Biochemist: A phenylalanine stands out in a loop of our target, a bacterial OmpA-like domain-containing protein. The target reads: MQLASDVLFDFDKATLKPEALASLEKLATVIKGYPRAAITVEGHTDAKGNDVYNQSLSERRAQAVADWLAANAGVERGRLETRGWGRTRPAAPNAKPDGSDDQAGRAKNRRVEIVIHKGR

The starting design, a 79-residue minibinder, reads: NPARLIIRLYAGPPPIPGLSKMLDEVDPDDEEAKRRAIERAKERYREFLRENGMSEEEIEAEVAELYEDLLDYLELEPQ

Structure prediction before any mutation:
């Protein structure tokens, strides 16, 4: 599921933009449908940059979203876990088959994923 | 996985190491320094994109989006 296209962060930052509020409120509404579910917040970058920097940025961004959910959406911190993946878990190709840059794929990789574990 | 629901939110522009630190060091009351910092940021981003094989047309599209984010970040009006 993809929510509105508003970006969450300024470049090189892990502070949520005010423009992200609409998307975060939609996220909160979805999470309210699963009031006991465990939630993993996962940060991802595209392939540009380096592994160490991208890992740190992805971890900090995941934490920022988790902190927002706890402070503003009534999600208990005990339900929240965070993980940064840096550039190691792409959702789309960062490069085309001929090796050239895939800007659309890179844009899809610059994301935070919220995993709601519905229980079994 | 039917036991999981995954929601994706998009994070924004690509990471550019050191860029936010450079922008944060600009005097917030010095509009000319802010505009110089924007031009440096745009050029640093162009170089990054060229090194990664992007065409000049694609680069200018990306820089135009970055420019709008830079204006918002530094609280400036477009020229």

How do they meet?

Structural biologist: The binder's helices gather around that residue, target Phe11, while its strand pairs with target residues 112 to 116. Every structure and every change in binding here is computed, not measured.

Biochemist: Does Met54Phe loosen the binder's hold?

Structural biologist: No, the predicted hold is about the same, so the start remains the running best. Binder Met54 sits in a loop without steady target contact, and the variant's placement is uncertain.

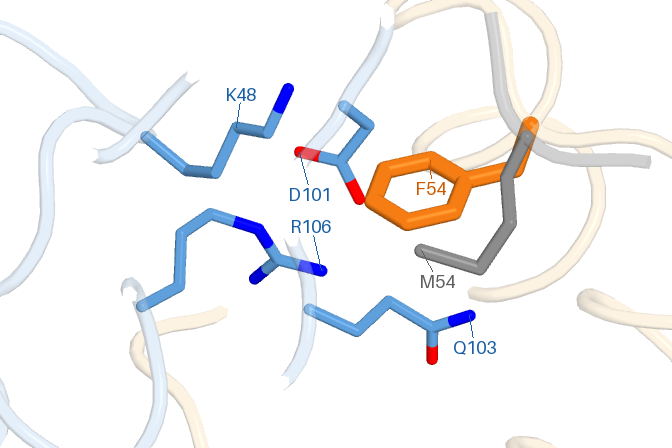
Met54Phe overlaid on the earlier pose, old side chain gray and new orange, with target Lys48, Asp101, Gln103 and Arg106 in blue. Each close-up shows one of several predicted models, with close polar atoms joined by dashes; the description keeps to bonds found in a majority of the models.

Biochemist: Is Leu9Asp stronger, weaker or unchanged?

Structural biologist: Predicted weaker, with no reliable pose. Leu9, on the binder's strand, packs against target Leu8 and Ile114. Burying a charge against those hydrophobic groups is probably costly.

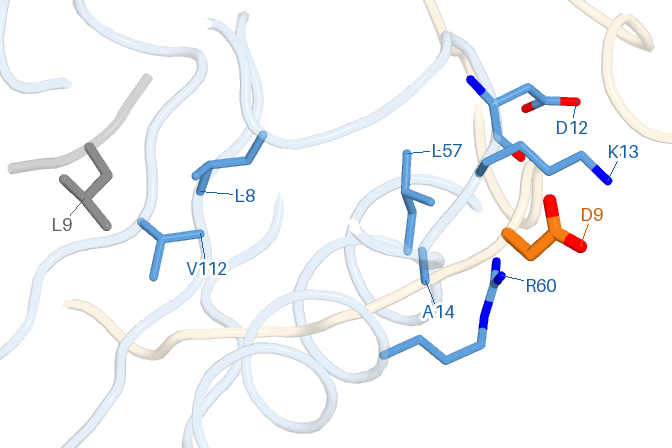
Leu9Asp overlaid on the earlier pose, with target residues including Leu8 and Val112.

Biochemist: Does Asn52Glu make binding less effective?

Structural biologist: No, it is predicted to be more effective, and becomes the running best. Asn52, in the binder's second helix, has no steady partner, whereas the longer glutamate reaches target Lys48, whose positive charge may suit it. Binder Met54 and Glu58 also gain contacts with target Asp101, and binder Glu62 hydrogen-bonds to target Gln103.

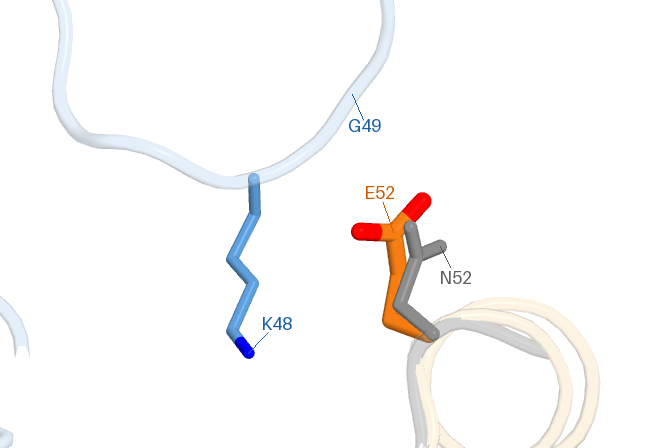
Asn52Glu with target Lys48 and Gly49, the old binder overlaid on the new pose.

Biochemist: True or false: Ile16Gly weakens binding.

Structural biologist: True, as modelled, though the pose is unsettled. This binder loop residue hydrogen-bonds through its backbone to target Asp12. Glycine keeps those atoms but may leave the loop too flexible.

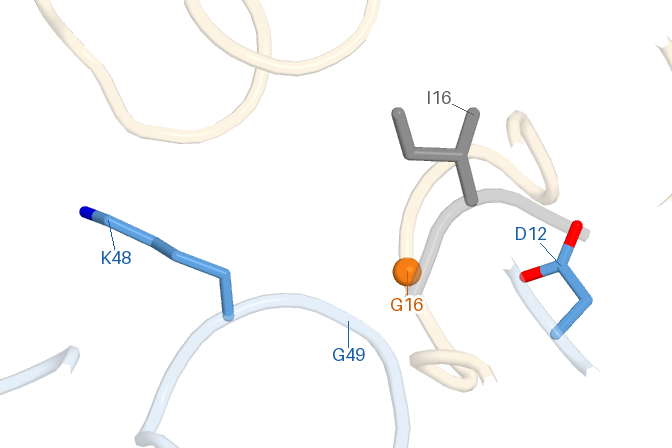
Ile16Gly overlaid on the earlier pose, with target Asp12, Lys48 and Gly49.

Biochemist: Does Glu58Val reduce the hold?

Structural biologist: Yes, the predicted hold drops, and the placement is doubtful. Glu58, in the binder's third helix, hydrogen-bonds to the backbone of target Asp101. Valine's side chain cannot, which may explain it.

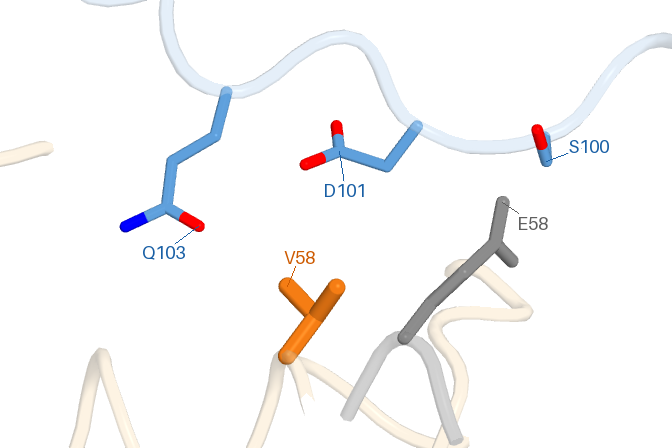
Glu58Val with target Ser100, Asp101 and Gln103.

Biochemist: Where do Ala3Ile, Leu23Tyr and Ala61Gly together fall: stronger, weaker or unchanged?

Structural biologist: Far weaker in prediction, without a dependable pose. Binder Ala3 shares a backbone hydrogen bond with target Lys118, while binder Leu23 and Ala61 graze target Phe11 and Gln103, respectively. Tyrosine might crowd that ring, or glycine loosen the third helix, but the effects are inseparable.

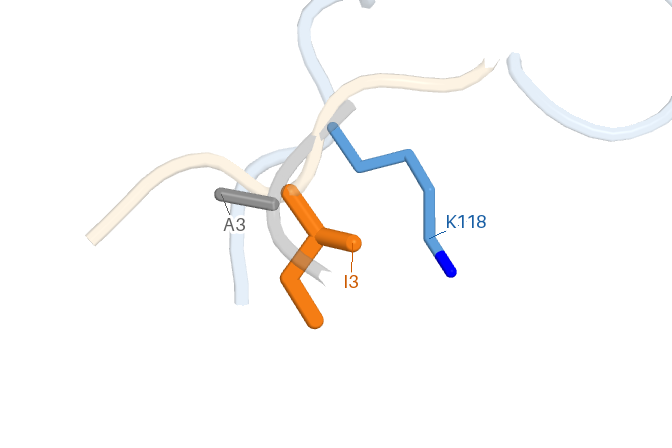
Ala3Ile with target Lys118.

Biochemist: Does Leu19Asp with Phe48Ile render the binder less effective?

Structural biologist: Yes, less effective by prediction, with uncertain geometry. Leu19, in the binder's first helix, lies against target Phe11, and binder Phe48 against target Lys48 and Gly49. Either the new charge or the lost ring could spoil that packing.

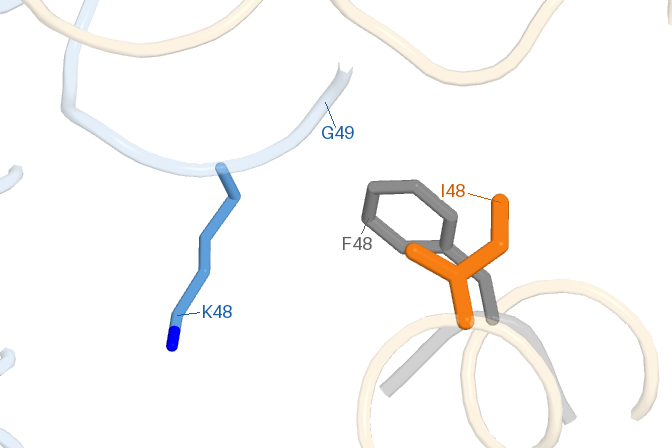
Phe48Ile overlaid on the earlier pose, with target Lys48 and Gly49.

Biochemist: True or false: Glu58Lys makes a weaker binder.

Structural biologist: True, as computed, and no clear pose emerges. Lysine might seem a natural partner for target Asp101, but the existing hydrogen bond goes to its backbone. With valine also losing, glutamate's ability to accept that bond seems important.

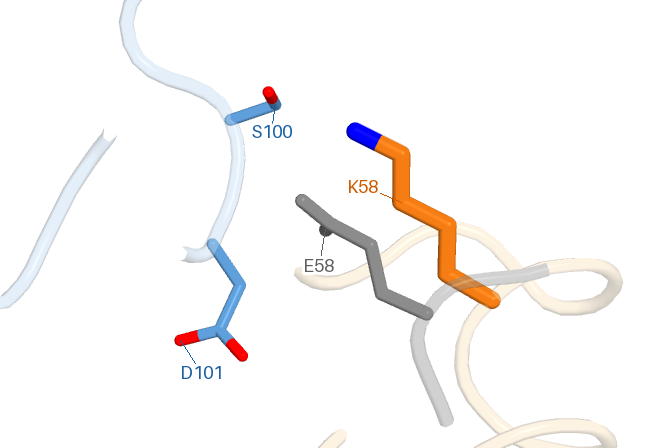
Glu58Lys overlaid on the earlier pose, with target Ser100 and Asp101.

Biochemist: Does Ile7Lys loosen the grip?

Structural biologist: Yes, the predicted grip is far weaker, with no trustworthy placement. Ile7, on the binder's strand, nestles against target Leu3, Leu27 and Val30, a greasy patch that probably cannot accommodate a charge.

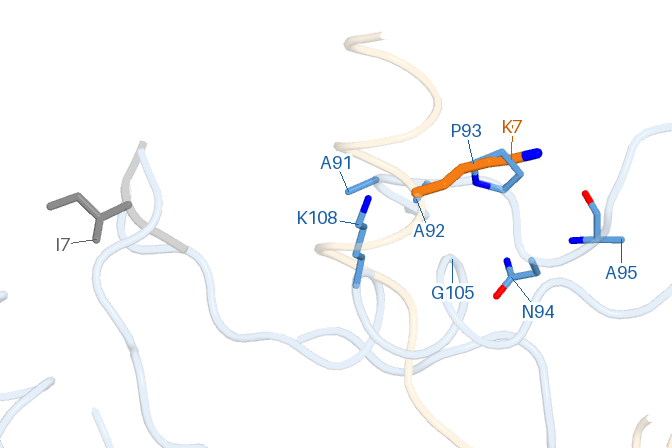
Ile7Lys overlaid on the earlier pose, with target residues including Ala91, Pro93 and Lys108.

Biochemist: How would you sort Asp69Phe: stronger, weaker or unchanged?

Structural biologist: Predicted far stronger, making it the running best. Both side chains meet target Phe11 from the binder's third helix, but a second aromatic ring likely suits it better than a carboxylate. Binder Ala11 also gains a backbone hydrogen bond with target Leu8.

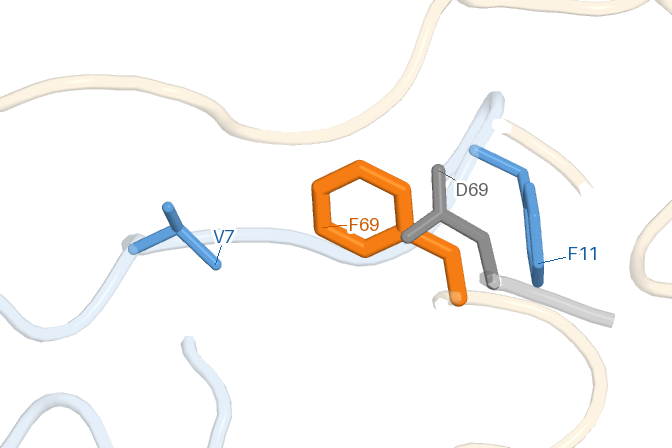
Asp69Phe with target Val7 and Phe11.

Biochemist: Do Ala11Leu and Pro13Gly together make binding less effective?

Structural biologist: Yes, far less, as modelled, and the pose is unreliable. Ala11, in a binder loop, makes backbone hydrogen bonds with target Leu8, Phe9 and Arg110, while binder Pro13 rests on target Asp10 and Phe11. Added bulk, added flexibility or both could disturb this close fit.

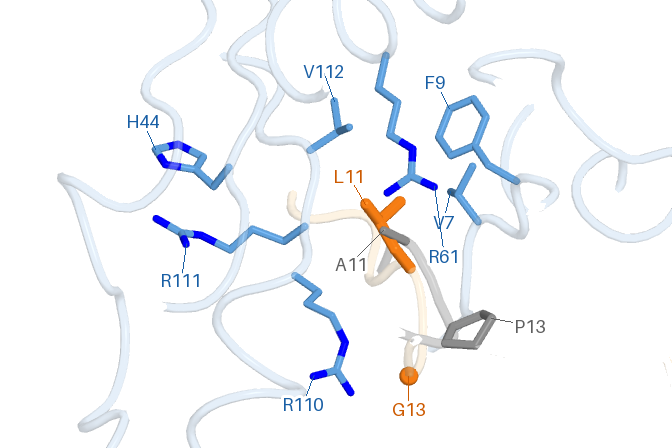
Ala11Leu and Pro13Gly with target residues including Phe9, His44 and Arg110.

Biochemist: True or false: Glu52Asp with Tyr73Arg weakens binding.

Structural biologist: True, and the predicted loss is large. Binder Asp52 and Arg73 form salt bridges with target Arg87 and Asp10, respectively. However, glutamate's packing against target Lys48 and tyrosine's against target Phe11 disappear, and the arginine sits near positive target Lys13. Binder Ser20 also loses its hydrogen bonds to target Asp12. The new bridges apparently cannot compensate.

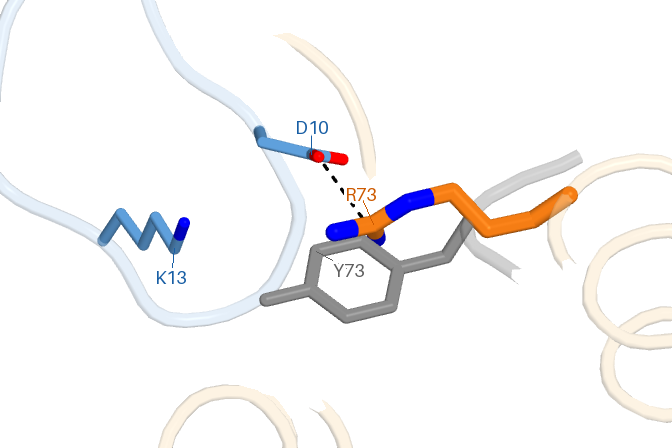
Tyr73Arg with target Asp10 and Lys13, the old binder overlaid on the new pose.

Biochemist: Does Ala11Leu with Ile16Met reduce the hold?

Structural biologist: Yes, the computed hold falls sharply, leaving no convincing pose. Binder Ile16 only brushes target Phe11 and Asp12. Suspicion falls on Ala11Leu, now shared by two heavy losses, although neither isolates it.

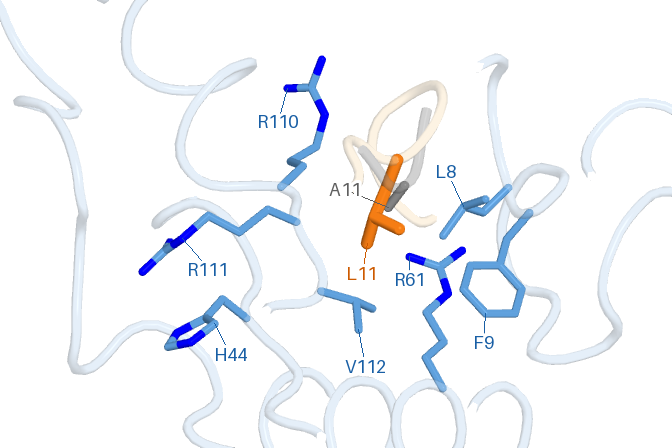
Ala11Leu with target residues including Leu8, Phe9 and Arg110.

Biochemist: Is Pro15Asp with Leu66Asn stronger, weaker or unchanged?

Structural biologist: Predicted stronger, so both edits join the running best. In the binder's loop, Asp15 keeps proline's contact with target Leu57. It also meets target Tyr53, hydrogen-bonds to the backbone of target Asp12 and forms a salt bridge with target Arg61. Binder Asn66 gives up leucine's contact with target Phe11. The new polar contacts are a plausible explanation, but neither edit appears alone.

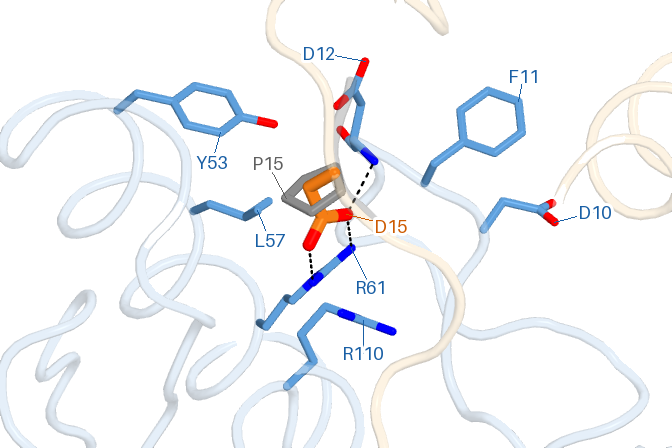
Pro15Asp with target residues including Asp12, Tyr53, Leu57 and Arg61.

Biochemist: Does Asp24Trp leave the binder less effective?

Structural biologist: Yes, it is expected to bind far less well, though its position is unclear. Asp24, in the binder's first helix, forms a salt bridge with target Lys13. Tryptophan removes the charge and adds bulk, and either could hurt.

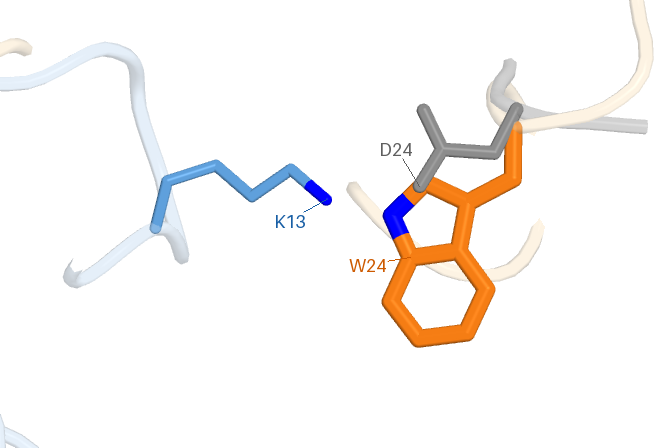
Asp24Trp overlaid on the earlier pose, with target Lys13.

Biochemist: True or false: Ile7Met, Ile16Val and Glu68Pro together weaken binding.

Structural biologist: False, predicted binding strengthens, and this becomes the running best. Binder Met7 still meets target Leu27 and Val30, binder Val16 still skims target Asp12 and Tyr53, and binder position 68 has no steady contact either way. Binder Asp72 gains a salt bridge with target Lys17 but approaches negative target Asp10. These contacts do not clearly explain the gain.

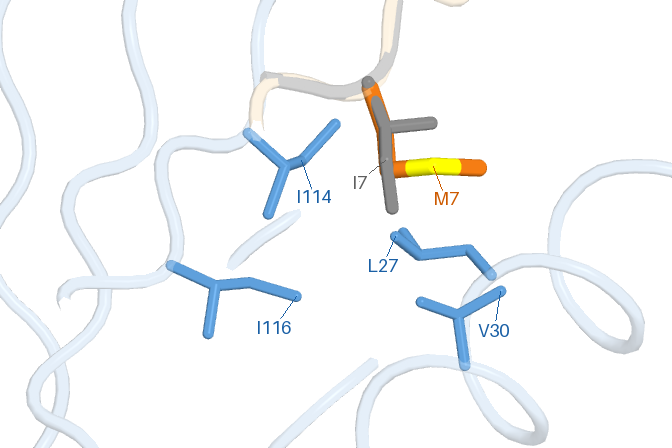
Ile7Met with target Leu27, Val30, Ile114 and Ile116.

Biochemist: Does Ala11Trp weaken the hold?

Structural biologist: Yes, the predicted hold is much weaker. Tryptophan touches more of the target, including His44, Arg61 and Val112, but alanine's backbone hydrogen bonds with target Leu8 and Phe9 vanish, as does binder Tyr10's with target Leu8. Bulk probably pries the backbones apart, which also fits both Ala11Leu variants.

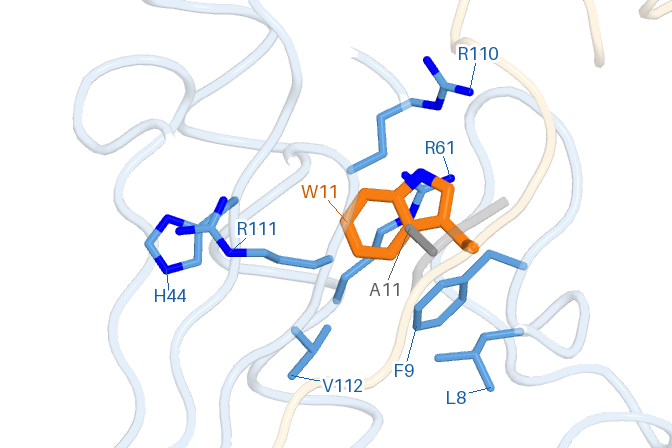
Ala11Trp with target residues including Leu8, Phe9, His44 and Arg61.

Biochemist: Which design is best overall?

Structural biologist: The one carrying Ile7Met, Pro15Asp, Ile16Val, Asn52Glu, Leu66Asn, Glu68Pro and Asp69Phe, predicted to bind far better than the start: NPARLIMRLYAGPPDVPGLSKMLDEVDPDDEEAKRRAIERAKERYREFLREEGMSEEEIEAEVAENYPFLLDYLELEPQ

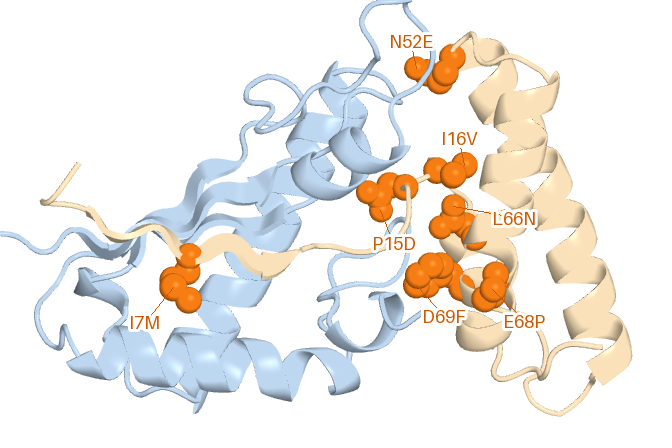
The final complex, target pale blue and binder pale orange, with side chains that differ from the start as orange spheres.

Biochemist: What does this target want from a binder?

Structural biologist: The predictions favor a paired binder strand with hydrophobic side chains, isoleucine or methionine at 7 and leucine at 9, followed by a small alanine at 11. Around target Phe11 they favor nonpolar and aromatic packing from binder Leu19, Tyr73 and especially Phe69.

They also favor acidic binder residues at specific spots: Asp24 by target Lys13, Glu52 by target Lys48, Glu58 at the backbone of target Asp101 and, less certainly, Asp15 by target Arg61. On the binder, they disfavor charge at 7 or 9, bulk at 11, glycine at 16, and giving up established packing or backbone hydrogen bonds merely to add a salt bridge or a bigger side chain.